Fitting a helical minibinder to a PIN domain

The site posed a problem of mixed chemistry: a binder had to cover exposed valines and aromatic rings while accommodating the glutamates, arginine and histidine that lay among them. This largely helical surface belonged to a PIN domain-containing protein from the TACK group of archaea. All structures and outcomes described here were computed, and none was measured in an assay.

The target sequence: MKSRLIFDTGPIFLYFAEDKQVKEMFDEVIAERAEGYTCETNIAEFYYKTCEKLGREVAEVRHTSIRHSKMSILAVDERLTRVAGGLKCIHRSKISLADAYIVAAAKMLGGTLVTTDPQLAELKLVQTRLLSIP

The starting minibinder, of 71 residues: MSLVELFLAQVRNAIFFLGHGSSSISPARRRRYKRRLLRALSAMFRRLEREGFDVREPRRALRRFERFIRQ

A model of the two together, with the target as the first chain:
């Protein structure tokens, strides 16, 4: 069974910042040696923050590139929403709504959450790989 | 990173992802993505022109992208 990597928004930013660790993980996904997932909520966050920092055109190029990639982008559906809502209810201000969705995705897929958020990683809600920000 | 360097990086990224994309993407969706990328890259190029940057290298990169998406 291939490993399943569940990417939070931070690692997606690191990919485009050419972080070596994240590029190696994406290379595994491109080679189909691992399965890569993220959620539409994370893509929205990525688009918004890229747009703020680098402009709408950069956001559009990067967004469209991800959609063309071998990364699977999970839709927000009823089952995912029920799990995410439960997590947010339990953890309240300790996690964002977007955190709740990506953690829910990792749980449902039996995968490893890849994140740059040490607070989220410390909660140990799911198998987690914490990446440092340089 | 200068605005020129950012533009060139976006052209490289777009070519890379189009060349290594998911095989499950339909031809119609692939054409739509190509159009979106071209529109965005063209808008970035026009901004470089308006702001007075040296656009010789950016123009070559945009032409390379245009050729890539035709084939």
């Amino acid at each position: 069974m291939k490993s399943r990597l569940i990417f939070d928004t931070g690692p997606i930013f690191l990919y485009f910042a050419e972080d070596k660790q994240v590029k190696e993980m994406f290379d595994e996904v491109i080679a189909e040696r691992a399965e890569g997932y993220t959620c539409e909520t994370n893509i929205a966050e990525f688009y918004y923050k890229t747009c703020e920092k680098l402009g709408r055109e950069v956001a559009e190029v990067r967004h469209t590139s991800i959609r063309h990639s071998k990364m699977s982008i999970l839709a927000v559906d009823e089952r995912l929403t029920r799990v995410a809502g439960g997590l947010k209810c339990i953890h309240r201000s300790k996690i964002s709504l977007a955190d709740a969705y990506i953690v829910a995705a990792a749980k449902m897929l039996g995968g490893t959450l890849v994140t740059t958020d040490p607070q989220l990683a410390e909660l140990k809600l799911v198998q987690t790989r914490l990446l440092s920000i340089p | 990173m200068s605005l020129v360097e950012l533009f060139l990086a976006q052209v490289r990224n777009a070519i890379f992802f189009l060349g290594h994309g998911s095989s499950s993407i339909s031809p119609a969706r692939r054409r739509r993505y190509k159009r979106r990328l071209l529109r965005a890259l063209s808008a970035m190029f026009r901004r470089l022109e308006r702001e007075g940057f040296d656009v010789r290298e950016p123009r070559r990169a945009l032409r390379r992208f245009e050729r890539f998406i035709r084939q």

The binder met the target with two helices and their connecting loop. Each round made replacements in the parent, the best design up to that point.

The first round combined A40S and M44R in the second helix, where A40 lay against target E57 and E60, and M44 against target E57 and V58. The pair was predicted to make a far looser partner. No reliable binding pose emerged. Greater polarity may have spoiled the packing, though the blame could not be divided.

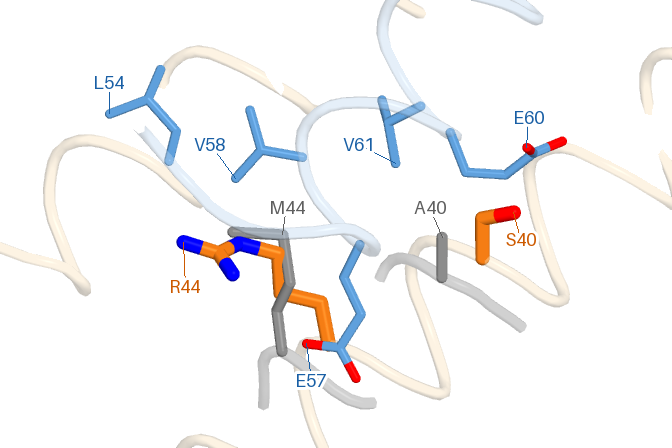
A40S and M44R near target E57, V58 and E60, with old side chains gray, new ones orange and target residues blue. Throughout, dashed lines are the polar contacts of just the one model drawn; the discussion ignores those that don't recur across predictions.

Next came L18I, at a first-helix leucine resting on target H68. It appeared highly detrimental to predicted binding. Isoleucine still touched H68, but binder R30 lost its hydrogen bond there, and binder A40 and A43 left target E57. Branching nearer the backbone perhaps shifted how the helices sat.

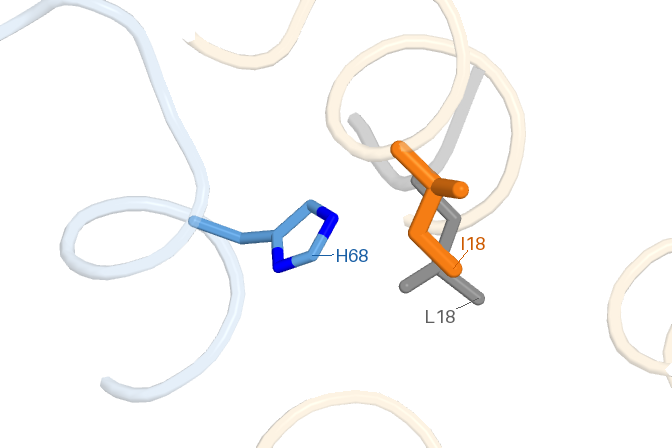
L18I beside target H68.

Q10L and R30W replaced two hydrogen-bonding residues: first-helix Q10 bonded to target R62, and second-helix R30 to target H68. Computed affinity fell sharply. Leucine packed against target V58, V61 and R62, and tryptophan against H68, but both bonds were gone, as was the backbone bond from binder F17 to H68. Nonpolar contact apparently did not repay those losses.

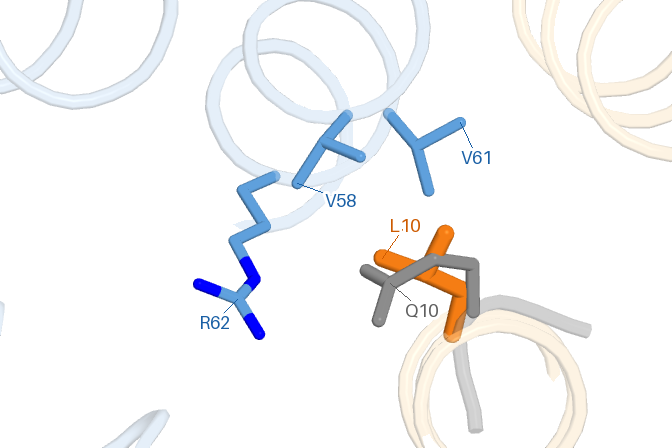
Q10L with target V58, V61 and R62.

L37V shortened a second-helix side chain seated on target V61 and T64. The variant was modelled as the weaker binder. Valine kept both neighbours, so the contacts offered no clear explanation, although it may have filled the space less well.

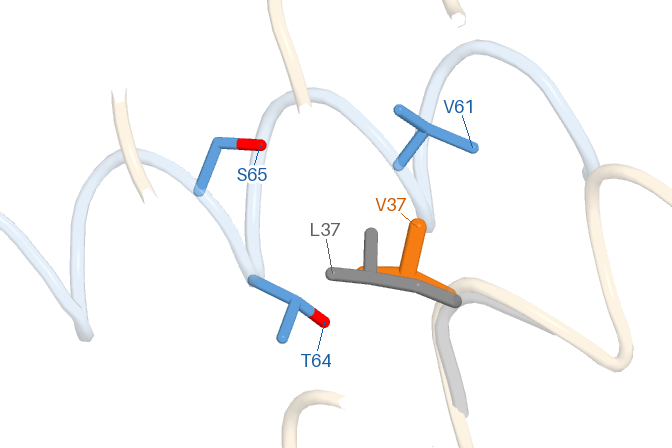
L37V facing target V61, T64 and S65.

The following round joined L6F, L37A and A40T. First-helix L6 had touched target V58, while L37 and A40 covered target E57, E60, V61 and T64. A much looser partner was predicted, with no dependable pose. Adding bulk at two positions and removing it at another plausibly upset the fit along the target helix.

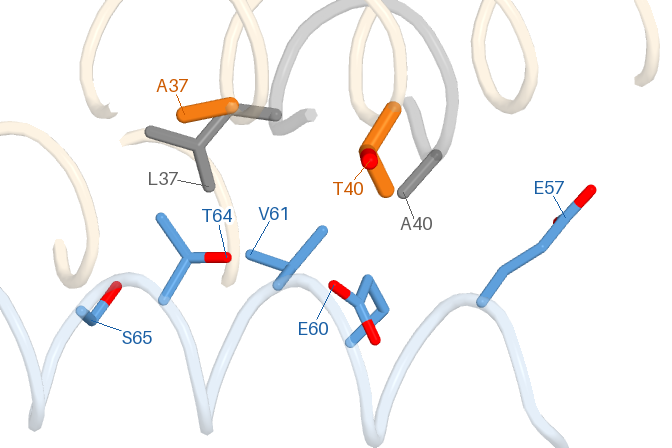
L37A and A40T with target E57, E60, V61 and T64.

Q10Y, Y33F and L41Q altered the glutamine bonded to target R62 and two second-helix residues, Y33 on target T64, R67 and H68, and L41 on target V61. The set looked severely damaging to computed binding. The complex could not be placed with confidence, and no single cause could be separated out.

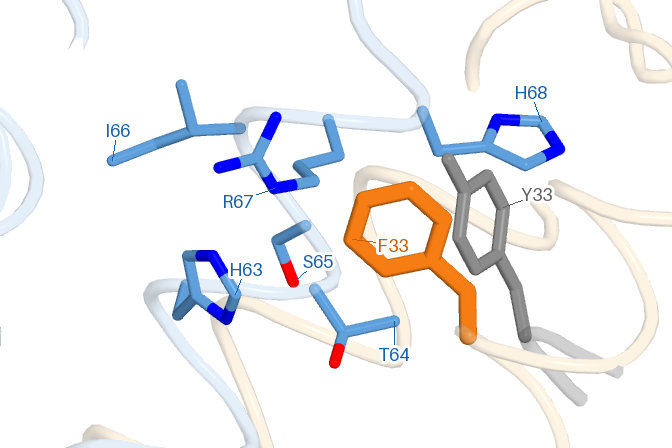
Y33F, laid onto the parent's pose, near target T64, R67 and H68.

L18Y put a ring in place of the leucine touching target H68. Predicted affinity dropped steeply. Tyrosine maintained that contact, while binder A40 again left target E57. Together with L18I, this suggested that leucine's particular shape helped seat the binder.

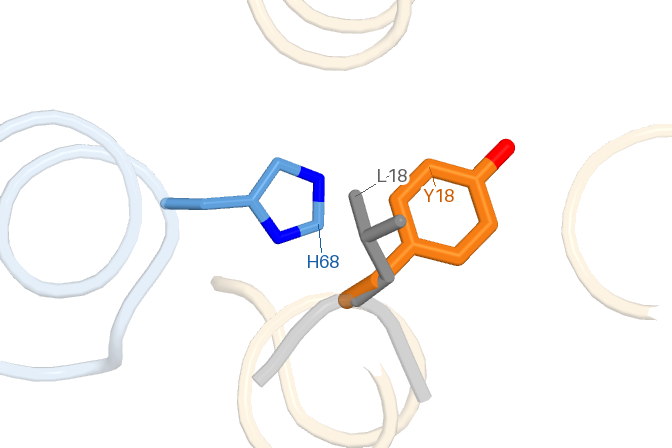
L18Y next to target H68.

R36F replaced the second-helix arginine that formed a salt bridge with target E60. This variant was computed to be much the weaker binder. The ring only grazed target E60 and T64, so a charge pair had probably been surrendered for very little packing.

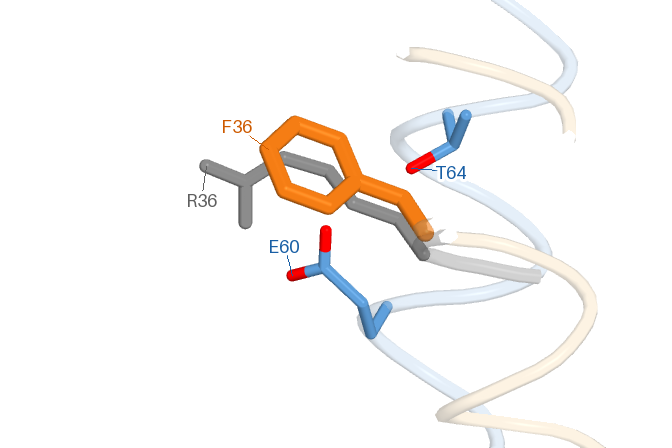
R36F with target E60 and T64.

N13L and A14Y changed adjacent first-helix positions, where N13 leaned on target F16 and A14 just brushed target V61 and S65. The expected result was a far looser partner. No convincing pose was found; tyrosine may have been too large for the alanine's space, but it was never tested alone.

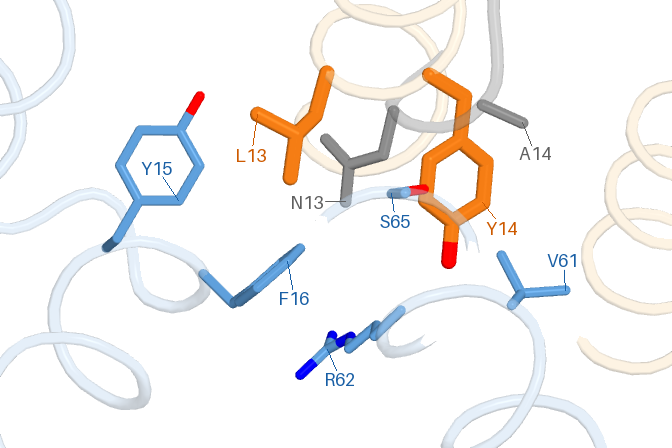
N13L and A14Y near target F16, V61 and S65.

In the loop, S22D replaced a serine that touched target K70 and made a backbone-to-backbone hydrogen bond with target H68. It appeared inconsequential for predicted binding, and the starting design remained the parent. The K70 contact disappeared but the bond survived, presumably because it needed no particular side chain.

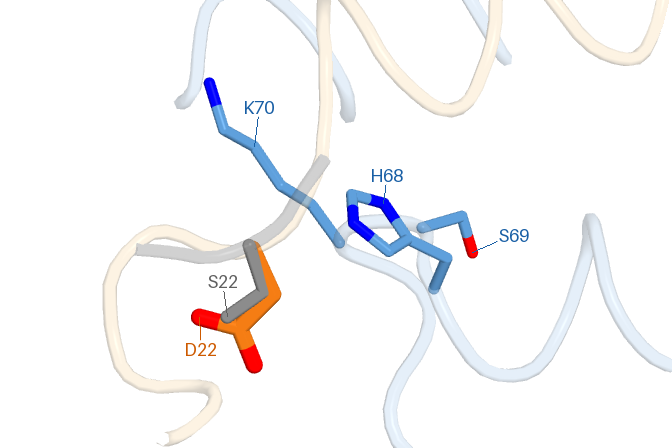
S22D alongside target H68, S69 and K70.

N13F was then paired with I25L, changing the asparagine on target F16 and a loop isoleucine on target H68. Modelled affinity rose, and both replacements entered the parent. The new phenylalanine reached target Y15, F16 and E18, while leucine stayed on H68. Broader aromatic packing seemed a likely reason, though the loop could have contributed.

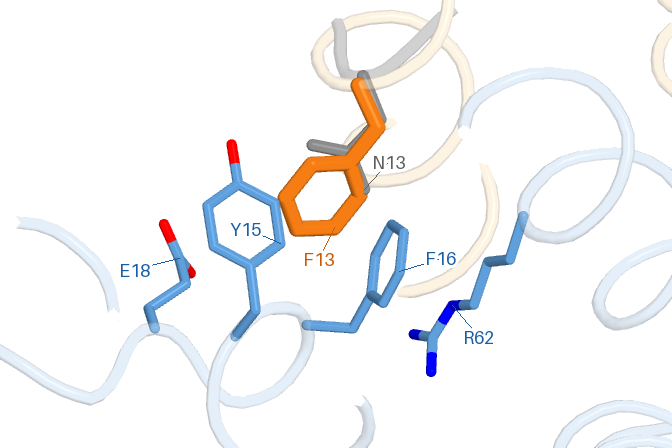
N13F with target Y15, F16, E18 and R62.

G21A, Y33M and A43K were built on that design. Loop G21 had skimmed target H68 and K70, Y33 covered target T64, R67 and H68, and second-helix A43 met target E57. The variant was the stronger predicted binder and became the parent. Alanine remained peripheral, methionine kept T64 and H68, and lysine lay against E57, perhaps with favorable electrostatics, though without a salt bridge. Elsewhere, binder R12 gained a salt bridge to target E18. The credit belonged to the combination.

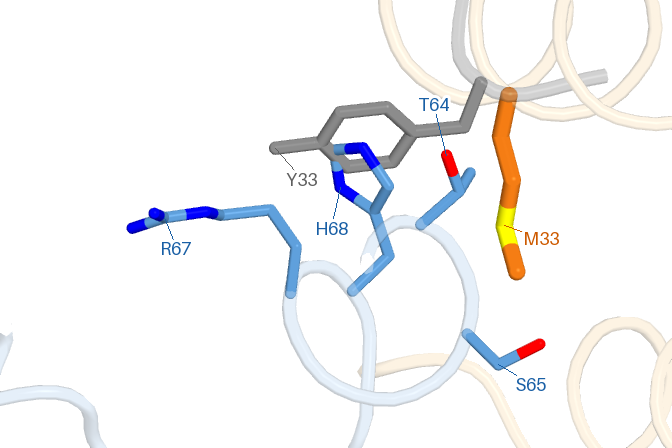
Y33M near target T64, S65, R67 and H68.

L6M and A40R came next, with L6 now resting on target L54 and V58, and A40 on target E57 and E60. The calculation gave a far looser partner and no trustworthy pose. Despite the nearby acids, arginine may have lacked room, although an effect of the methionine could not be excluded.

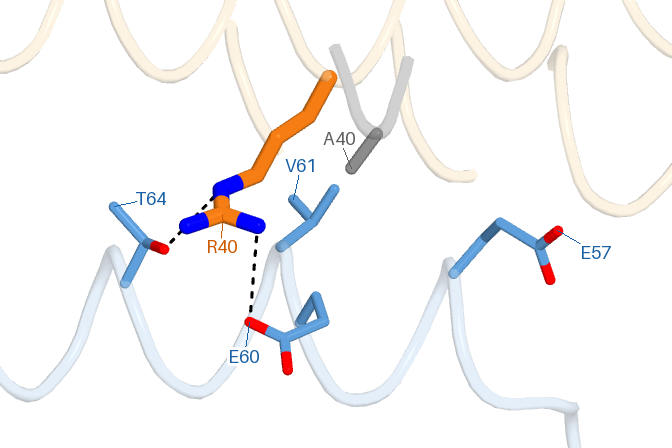
A40R with target E57, E60, V61 and T64.

Q10E turned an amide into an acid where the glutamine touched target V58 and bonded to target R62. It appeared very harmful to modelled binding. Glutamate might have been expected to pair with that arginine, yet the pose became uncertain. Stripping water from a charge beside the valines possibly cost too much.

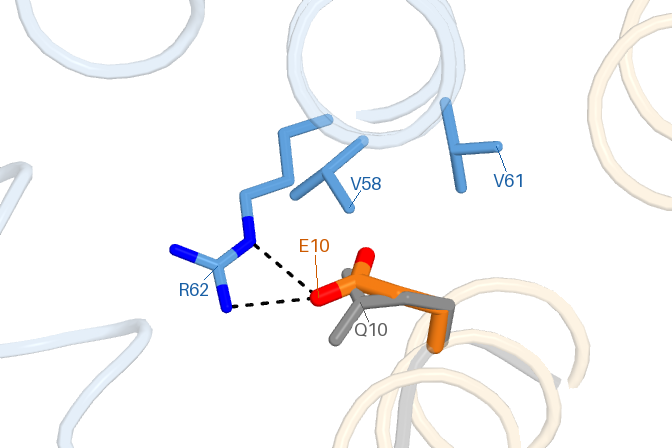
Q10E beside target V58, V61 and R62.

A9Q lengthened a first-helix residue that had no consistent contact with the target. Predicted affinity rose, and the replacement was carried forward. Glutamine hydrogen-bonded to target E18 and R62 and to the backbone of target F16. An amide both donates and accepts such bonds, which probably suited this cluster of mixed partners.

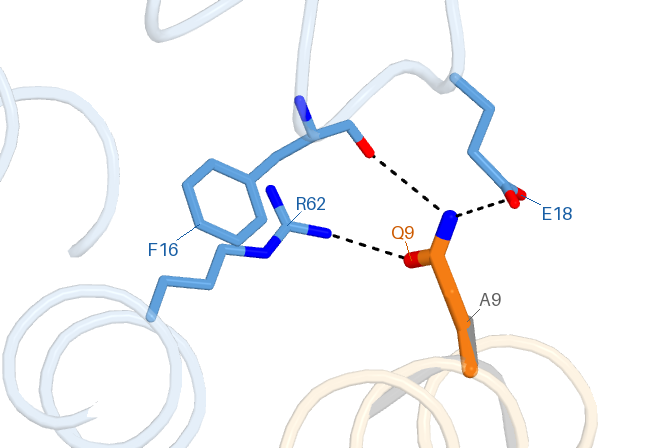
A9Q with target F16, E18 and R62.

F13R was combined with the reversions M33Y and K43A. In the parent, F13 contacted target F16 and E18, M33 target T64 and H68, and K43 target E57. The variant was predicted to bind far more weakly. Arginine bonded to the backbone of target Y15, tyrosine covered target T64, S65 and H68, and alanine scarcely reached E57. Binder Q9 also lost its bond to the target backbone. Removing the ring at position 13 was a plausible cause, but was not isolated.

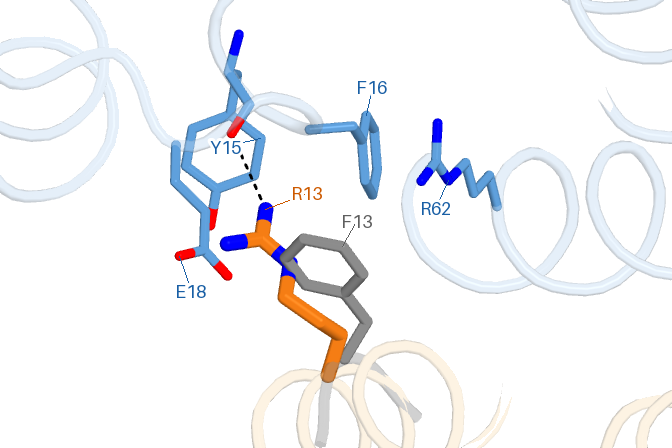
F13R near target Y15, F16, E18 and R62.

L37N and A40E put polar groups where L37 sat on target V61 and T64, and A40 on target E57 and E60. A much looser partner was computed. Asparagine hardly reached the leucine's former neighbours, and glutamate came close to the like charge of E57, suggesting lost packing compounded by repulsion.

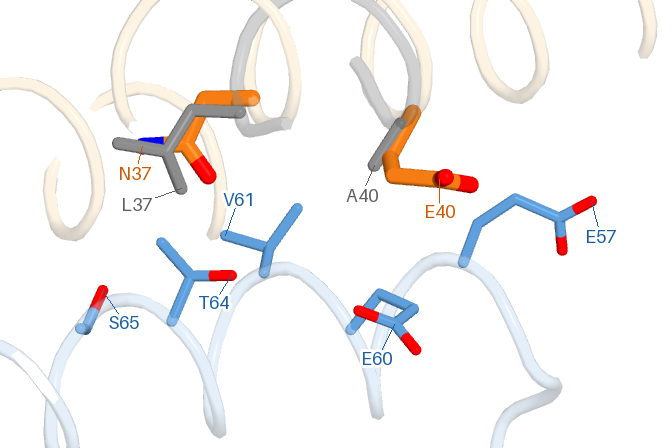
L37N and A40E with target E57, E60, V61 and T64.

The best design was therefore the one from the A9Q round, carrying A9Q, N13F, G21A, I25L, Y33M and A43K. It had a confidently modelled interface and was predicted to bind far better than the start.

Its sequence: MSLVELFLQQVRFAIFFLGHASSSLSPARRRRMKRRLLRALSKMFRRLEREGFDVREPRRALRRFERFIRQ

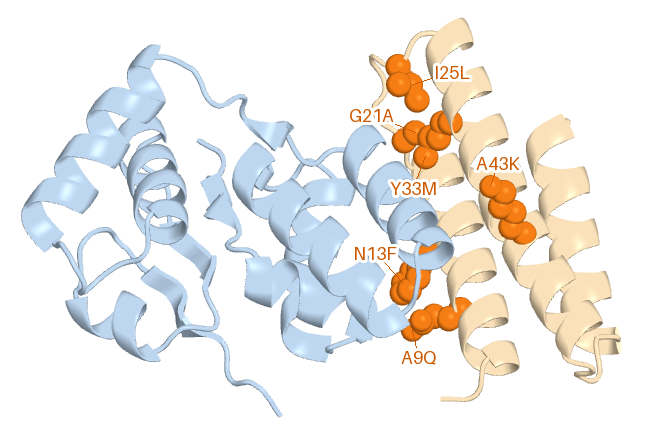
The final complex, with the target pale blue, the binder pale orange and side chains that differ from the start as orange spheres.

On the binder's first helix, the predictions favored neutral amides at positions 9 and 10 around target R62, and phenylalanine at 13 against target F16. Binder F17 shared that aromatic patch, and binder F16 and H20 covered target I30, though these were never varied. Leucine was preferred at 18 over isoleucine or tyrosine. The loop held target H68 through the backbone at 22, where aspartate was tolerated, and through leucine at 25.

On the second helix, they favored leucine at 37 over target V61 and T64, arginine at 36 opposite target E60, and alanine at 40, accompanied by nonpolar residues at 33, 41 and 44 and lysine at 43. Every variant that enlarged position 40 fared badly, although always alongside other replacements. Beyond that caution, the predictions argued against shortening position 37, giving up the salt bridge at 36, or placing an acid at 10.